Replacements in an Antibody Fv against a Putative HNHc Nuclease

Target, a putative HNHc nuclease from Fusobacterium mortiferum (possibly one domain of it): MERITEKQRRYIFVLVRNYADLTKYTPEEAREILTIIYCHQNSVPSFSLSDCSQERASDFIEFILKYTEEWGK
Starting binder, an antibody Fv with heavy chain H: and light chain L:, each numbered sequentially along the chain shown: VH: EVQLVESGGGLVQPGGSLKLSCAASGFIFSVVDVHWVRQASGKGLEWVGRIRGKVPSYATAYAASMRGRLTISRDDSKNTAFLQMNSLKSDDTAMYYCVIQEYLKALQWGQGTLVTVSS VL: DIVMTQSPLSLSVTPGEPASISCRSSQSLLDSNGKNYLEWYLQKPGQSPQPLIYLASKRASGVPDRFSGSGSGTDFTLKIIRVEAEDAGTYYCMQNRELPLTFGQGTRLEIK

Predicted starting complex, target first:
């Protein structure tokens, strides 16, 4: 399995900071919350952005985009 | 479907104690914040306190007028939040609402449970 | 604490006519992210408050589009384009920018 790229990691942090700003969470809190919601919705175990697959990271990116879409409209 | 049900209200004498419960379903309960809001008969709405979700570490906050008399807690394994009220006074008589904050969405309110403090 | 002030406190409206309720906050509800943390609720007789509007202008799920919210900073307005009988009740604004959450006094809407 190909591992998470630096571009994916940076993009996730941008998305996480946007969520944090909208919700008044810190970035660390926002990342943890988004991970919990994602893992629950997709019935997958917890994972780390420092060591996850490119597929997981891509799927997580899509989740965050969809989950926060209402704010961009 | 989302459901919030408060319970534990009732008649209690001044100086007494009461513990309210808020049972939730239709949420990922560990990531929501829970507020308690009260309303005296024919009056406006007053925020009482909040307990945060698992993140960050279930931090609590209380209205200044209520500090020292209330404890908010939660049991995420039972999808339930609690409001422990002590040293109750007659002016604590109100409908008590459980209010769920799931971020990026409107707040969700339960039906309320009535607390009456009277001799 | 942020004080929320509503006007009018009571409003009587003929069915089919518009209604407008104002809410003013003692401090700005506009955050650096460009969002206003102002919400509107309707409490029908004998019921708990139900959400109408959040972030000043976004309708909550299931809320008819005859309800709209507008405003920014310290001045906010709830509008009902064509009032229906089911709209009767007490309307509250609430700020969700900081704790404690604080509410306006309420505006009772009656249908003539």

Every structure and every effect on binding below is a computational call, based on how a structure prediction model scored the interface; nothing was measured.

1. Binding of the binder after H:glutamine 101 to glutamic acid was predicted to be on par with that of the current lead, which stayed the starting binder. The residue sits in CDR-H3, but neither the neutral glutamine nor the acidic replacement made a steady contact with the target. Elsewhere, L:Lys35 lost its contact with target Leu22. A side chain that does not reach the target probably has little direct influence, whatever its charge.

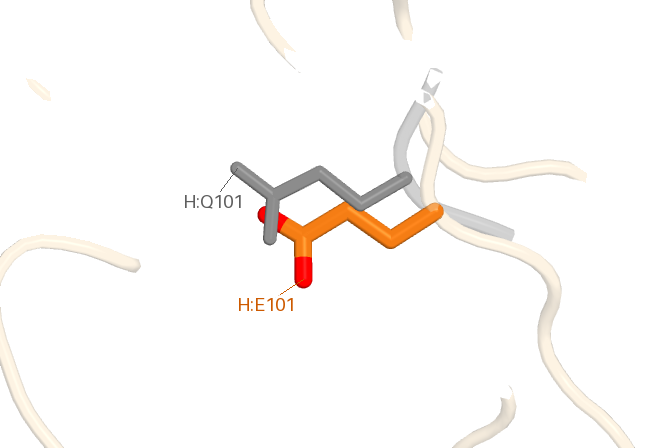
H:Gln101 (gray) and its replacement glutamic acid (orange); the target's residues are blue in these close-ups, but none is close enough here to be drawn. Here and below, any dashes link polar atoms that lie close in one sampled model; only those that persist from model to model count as bonds in the text.

2. If the binder took on L:arginine 97 to asparagine, its engagement with the target would likely be preserved, so the lead did not change. In CDR-L3, the backbone of residue 97 hydrogen-bonded to target Lys24 before and after, and asparagine's side chain added a second hydrogen bond to that lysine. H:Leu104 also gained a backbone hydrogen bond to target Trp71, while L:Lys35 again lost Leu22. The surviving backbone bond may be why the arginine side chain could be spared.

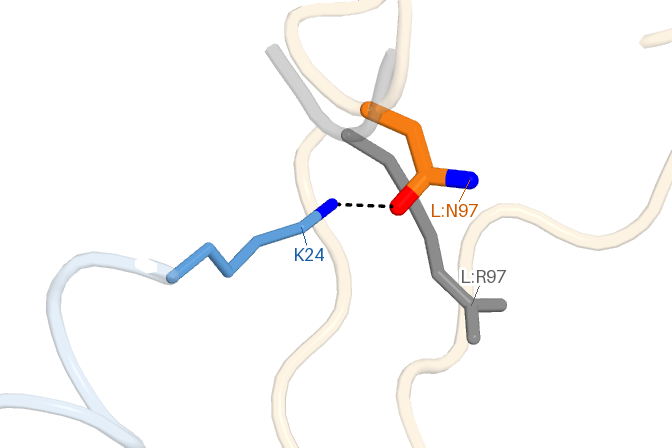
L:Arg97 replaced by asparagine, shown with target Lys24.

3. The candidate combining H:leucine 104 to glutamic acid with L:asparagine 96 to serine showed reduced predicted binding to the target and was dropped. In CDR-H3, H:Leu104 had rested against target Tyr19, Leu22, Thr23, Thr68 and Trp71; glutamic acid kept only Thr23 and Trp71. In CDR-L3, serine 96 lost the backbone hydrogen bond to target Lys24. A charged side chain is probably a poor substitute for leucine beside Leu22 and Trp71, but the two replacements were not tested apart, so the loss cannot be assigned to either.

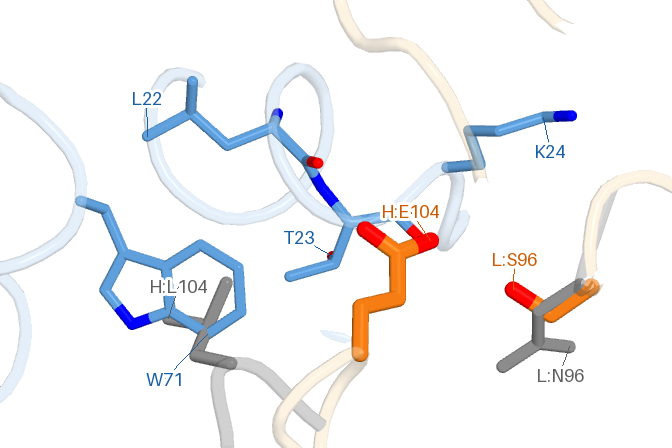
H:Leu104 to glutamic acid and L:Asn96 to serine, with the old binder laid onto the new pose and target Leu22, Thr23, Lys24 and Trp71 drawn.

4. With H:aspartic acid 33 to tyrosine and H:tyrosine 103 to phenylalanine, the overall complex was predicted to be just as tightly bound, and the lead stayed as it was. In CDR-H1, Asp33 had made only marginal contact with target Tyr25, whereas tyrosine lay firmly against it. In CDR-H3, phenylalanine 103 touched the same Thr23 and Tyr25 as the tyrosine before it. The aromatic ring was kept at 103, which may explain the unchanged contacts there. The pair brought no predicted gain, though either effect could be masking the other.

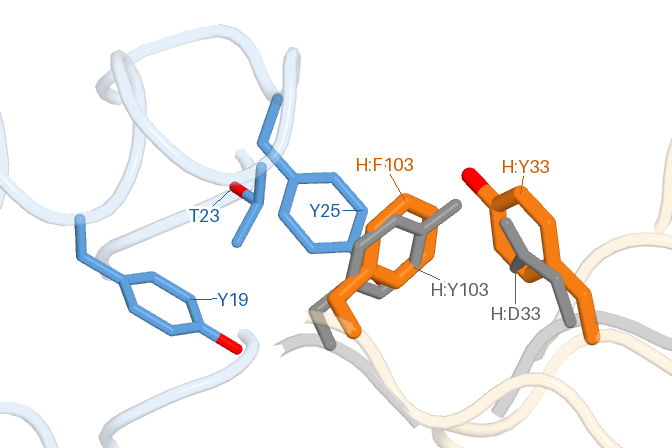
H:Tyr103 to phenylalanine and H:Asp33 to tyrosine, near target Tyr19, Thr23 and Tyr25.

5. Binding of the binder after H:valine 55 to tryptophan was predicted to be worse than that of the current lead, and the valine was kept. This CDR-H2 residue had been in contact with target Glu29, Glu32 and Ile33, on a helix. The model could not place the tryptophan with confidence, so no new contacts can be read from it. The likeliest reason is size: tryptophan is far bulkier than valine and may not fit the same space.

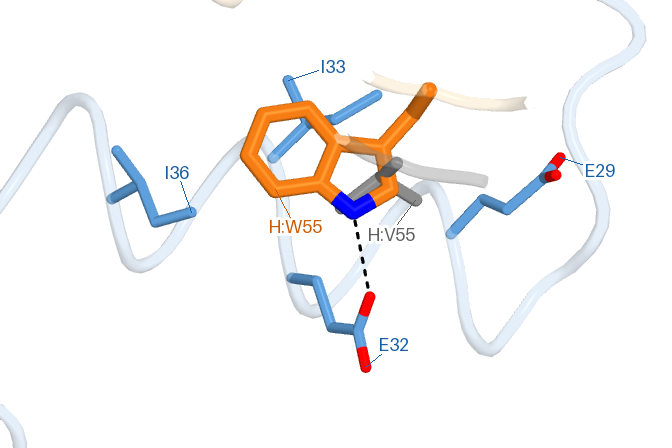
H:Val55 replaced by tryptophan, beside target Glu29, Glu32, Ile33 and Ile36.

6. If the binder took on H:arginine 52 to serine, its engagement with the target would likely be preserved; the arginine stayed in the lead. In CDR-H2, the long arginine had lain against target Tyr25, and the short serine made no steady contact. Two neighbors also let go: H:Pro56 of target Glu29, and L:Lys35 of target Leu22. That the prediction held level suggests the arginine's contact with Tyr25 was worth little in this lead.

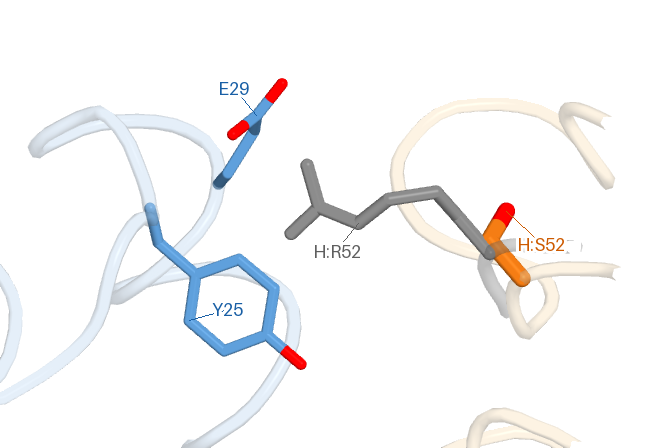
H:Arg52 replaced by serine, with target Tyr25 and Glu29.

7. The H:glutamic acid 102 to aspartic acid variant showed unchanged predicted binding to the target, and the lead was retained. Glutamic acid 102, in CDR-H3, had no steady contact with the target; aspartic acid came only marginally near Thr23 and Tyr25. L:Lys35 lost its contact with target Leu22. Both side chains carry a negative charge and differ by one carbon in length, so a small effect is unsurprising.

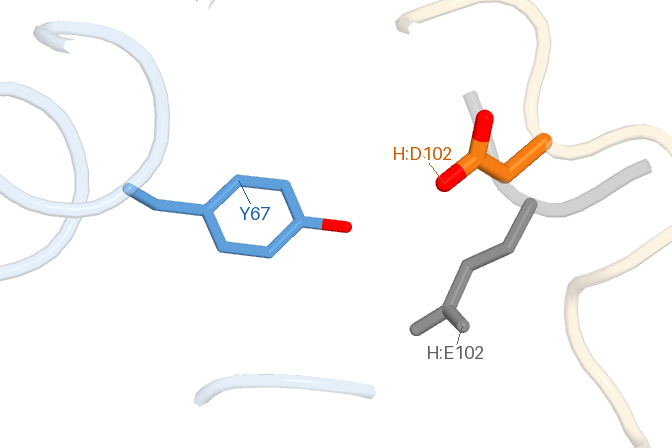
H:Glu102 replaced by aspartic acid, with target Tyr67.

8. With H:valine 31 to tyrosine, the overall complex was predicted to be much more loosely bound, and the candidate was set aside. Valine 31, in CDR-H1, had sat against three target isoleucines, Ile33, Ile36 and Ile37. The tyrosine could not be positioned confidently, so its own contacts are unknown. Tyrosine is larger than valine and carries a polar hydroxyl, and either property could fit badly against this greasy patch.

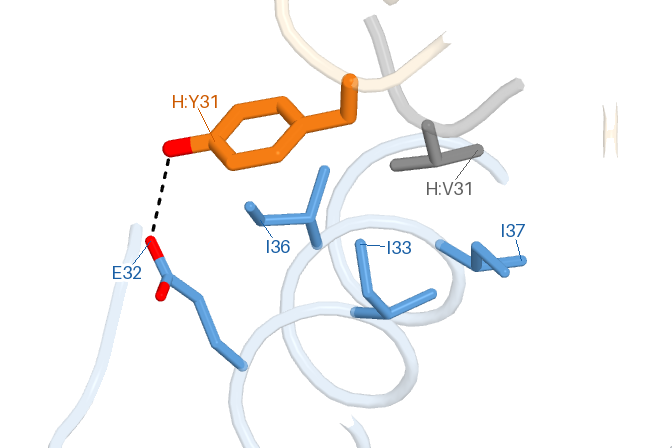
H:Val31 replaced by tyrosine, beside target Glu32, Ile33, Ile36 and Ile37.

9. Binding of the binder after H:leucine 104 to tyrosine and L:tyrosine 37 to phenylalanine was predicted to be worse than that of the current lead, which went forward unaltered. In CDR-H3, tyrosine 104 still touched target Leu22, Thr23 and Trp71 but gave up Tyr19 and Thr68. In CDR-L1, phenylalanine 37 still lay against Lys24 but, having no hydroxyl, lost the side-chain hydrogen bond to the backbone of Leu22. Both positions gave something up, and the candidate does not show which loss mattered more.

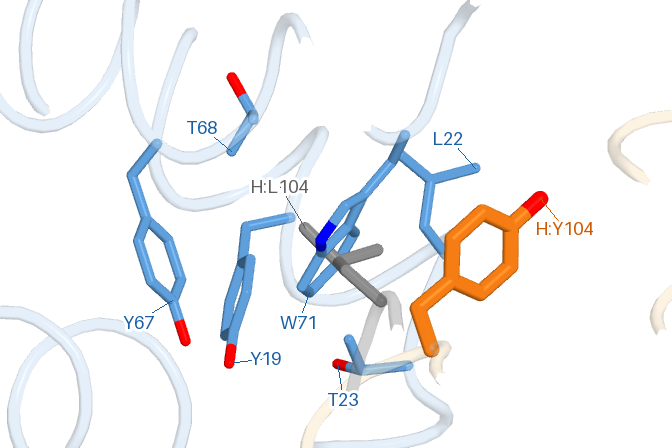
H:Leu104 replaced by tyrosine, among target Tyr19, Leu22, Thr23, Tyr67, Thr68 and Trp71.

10. If the binder took on L:asparagine 33 to glycine, its engagement with the target would likely be preserved, and asparagine remained in the lead. This CDR-L1 side chain had rested on target Asp21 and hydrogen-bonded to its backbone; glycine, with no side chain, did neither. L:Tyr37 also lost its hydrogen bond to the backbone of Leu22. In return, L:Lys35 hydrogen-bonded to the backbone of Asp21, and H:Tyr103 touched target Lys24. These new contacts may have offset the lost ones.

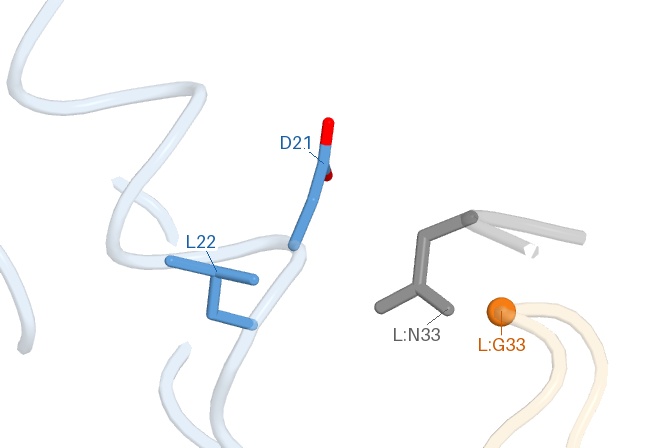
L:Asn33 replaced by glycine, with target Asp21 and Leu22.

11. The H:arginine 52 to lysine variant showed unchanged predicted binding to the target, so the lead kept its arginine. Lysine preserved the positive charge in CDR-H2 but not the contact with target Tyr25. Serine at the same position had lost that contact too, with the same level result. Together the two candidates suggest that neither the charge nor the contact counted for much in this lead.

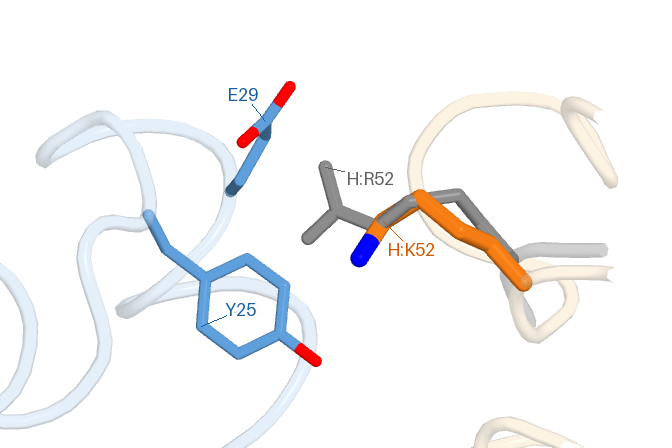
H:Arg52 replaced by lysine, with target Tyr25 and Glu29.

12. With H:glutamic acid 102 to arginine and H:leucine 104 to aspartic acid, the overall complex was predicted to be more loosely bound, and neither replacement was kept. Both sit in CDR-H3. Arginine 102 made only a fleeting contact with target Trp71. Aspartic acid 104 held on to Trp71 but lost Tyr19, Leu22, Thr23 and Thr68. H:Lys105 gained contact with Trp71, while L:Tyr37 lost its hydrogen bond to the backbone of Leu22. Aspartic acid is shorter than leucine and charged, which plausibly accounts for the lost contacts at 104, though the arginine may have contributed to the outcome.

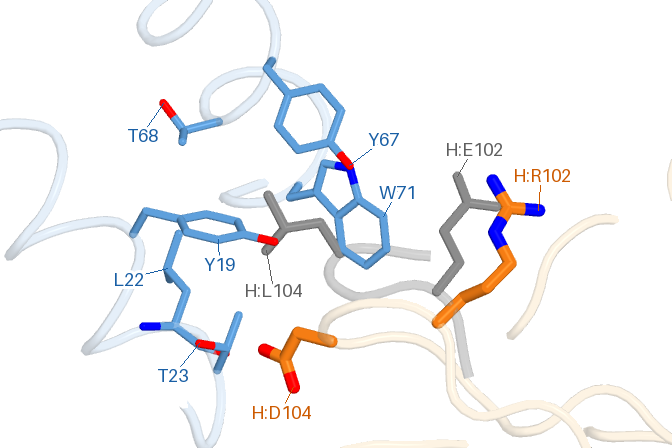
H:Leu104 to aspartic acid and H:Glu102 to arginine, among target Tyr19, Leu22, Thr23, Tyr67, Thr68 and Trp71.

13. Binding of the binder after H:tyrosine 103 to glutamine was predicted to be better than that of the current lead, so glutamine 103 was carried forward in a new lead. In CDR-H3, this polar, non-aromatic side chain touched the same target residues as the tyrosine, Thr23 and Tyr25. L:Lys35 lost its contact with Leu22. The listed contacts do not explain the gain; they show only that an aromatic ring was not needed to hold this spot.

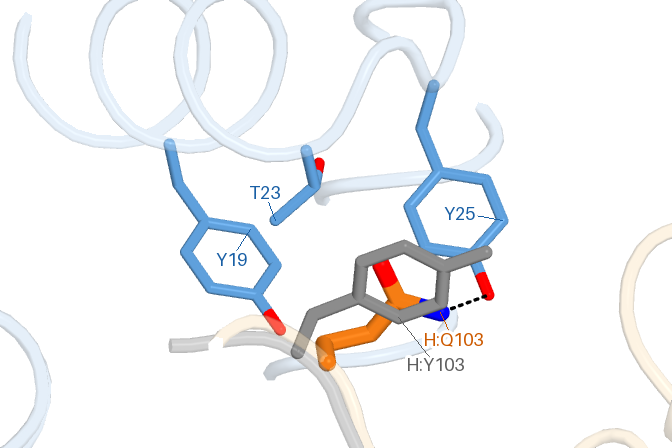
H:Tyr103 replaced by glutamine, with target Tyr19, Thr23 and Tyr25.

14. If the binder took on H:valine 31 to isoleucine, its engagement with the target would likely be enhanced, and isoleucine 31 joined glutamine 103 in the lead. The CDR-H1 residue met the same three target residues as before, Ile33, Ile36 and Ile37. Isoleucine is one carbon larger than valine and just as nonpolar, so it may cover slightly more of this greasy surface without the bulk or the hydroxyl of the tyrosine tried earlier.

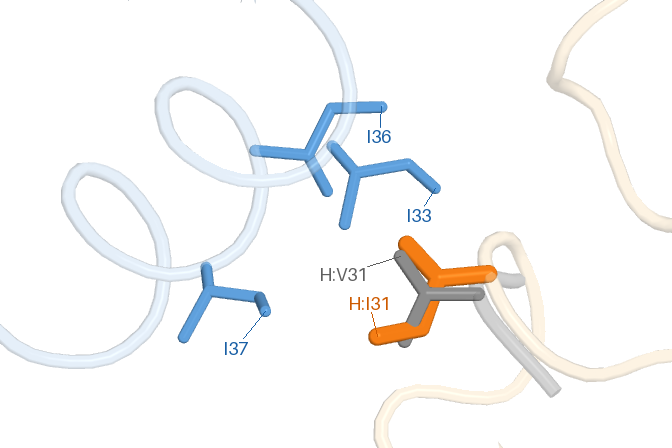
H:Val31 replaced by isoleucine, against target Ile33, Ile36 and Ile37.

15. The candidate combining H:serine 57 to glycine with L:lysine 35 to leucine showed improved predicted binding to the target, and both replacements entered the lead. In CDR-H2, neither serine nor glycine at 57 made a steady contact. In CDR-L1, lysine 35 had touched target Leu22; leucine touched both Leu22 and Trp71, a reasonable match of nonpolar surfaces. Elsewhere, the backbone of H:Ile31 hydrogen-bonded to target Tyr25, the side chain of H:Arg52 hydrogen-bonded to the backbone of Lys24, and H:Pro56 came against Tyr25. The two replacements were never separated, so the credit stays shared.

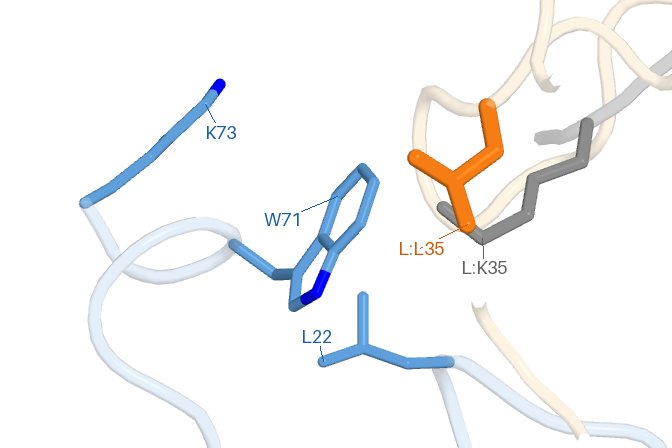
L:Lys35 replaced by leucine, with target Leu22, Trp71 and Lys73.

16. With H:glutamine 103 to arginine, the overall complex was predicted to be just as tightly bound, and glutamine stayed. In this lead, glutamine 103 touched target Thr23, Lys24 and Tyr25 and hydrogen-bonded to the backbone of Lys24. Arginine kept Thr23 and Tyr25 and hydrogen-bonded to the backbone of Thr23 instead. L:Asp31 gained a salt bridge with Lys24, and L:Asn33 a hydrogen bond to the backbone of Leu22, but the three heavy-chain contacts gained with the previous candidate disappeared. Gains and losses seem to have roughly balanced.

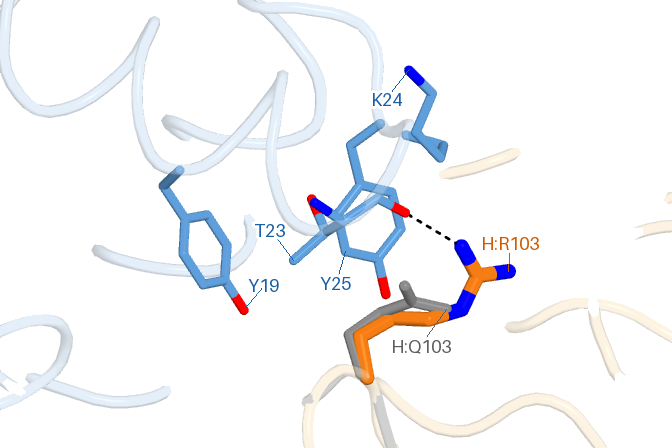
H:Gln103 replaced by arginine, with target Tyr19, Thr23, Lys24 and Tyr25.

17. Binding of the binder after L:leucine 55 to glutamine was predicted to be on par with that of the current lead, which kept its leucine. From CDR-L2, both side chains lay against target Trp71. Two other contacts were lost: H:Pro56 with target Glu29, and the salt bridge between L:Lys58 and target Glu70. Glutamine is close to leucine in size, which may be why it could still cover the tryptophan.

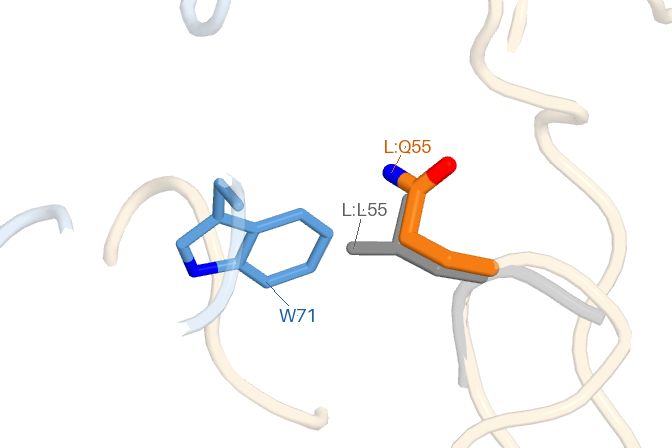
L:Leu55 replaced by glutamine, with target Trp71.

The overall best was therefore the lead from candidate 15, carrying H:isoleucine 31, H:glycine 57, H:glutamine 103 and L:leucine 35. It was predicted to bind far better than the starting binder, with a confidently modelled interface.

Final binder: VH: EVQLVESGGGLVQPGGSLKLSCAASGFIFSIVDVHWVRQASGKGLEWVGRIRGKVPGYATAYAASMRGRLTISRDDSKNTAFLQMNSLKSDDTAMYYCVIQEQLKALQWGQGTLVTVSS VL: DIVMTQSPLSLSVTPGEPASISCRSSQSLLDSNGLNYLEWYLQKPGQSPQPLIYLASKRASGVPDRFSGSGSGTDFTLKIIRVEAEDAGTYYCMQNRELPLTFGQGTRLEIK

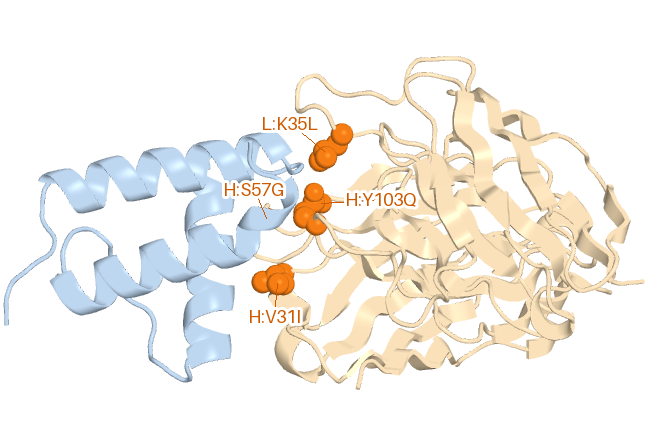
The whole final complex, with the target in pale blue, the binder in pale orange and the side chains that differ from the start as orange spheres.

What this target wants from a binder

The predictions favor a compact, nonpolar side chain at H:31, facing target Ile33, Ile36 and Ile37. Isoleucine was preferred to valine, and tyrosine was strongly disfavored. H:55, close by at Glu29, Glu32 and Ile33, also favored a small residue: valine over tryptophan.

At H:104, leucine is the safest choice, set among Tyr19, Leu22, Thr23 and Trp71. Glutamic acid, aspartic acid and tyrosine all came with weaker predictions, though each arrived with a second replacement. Leucine at L:35 extends this nonpolar contact to Leu22 and Trp71, but its benefit was seen only alongside glycine at H:57.

Around Thr23, Lys24 and Tyr25, H:103 favored glutamine over tyrosine. Arginine did as well as glutamine, while phenylalanine, tested with another replacement, brought no gain over tyrosine. The backbones of L:96 and L:97 both hydrogen-bond to Lys24. Asparagine was tolerated at L:97; serine at L:96 lost its bond in a weaker candidate that also changed H:104.

H:52, H:101, L:33 and L:55 tolerated the single replacements tried, as did H:102 with aspartic acid. H:52 and L:33 were tested only in the starting binder, before H:Arg52 gained its hydrogen bond to Lys24, so their freedom may be narrower in the final one. Above all, the predictions advise against bulky aromatics at H:31 and H:55 and, with less certainty, against acidic residues at H:104.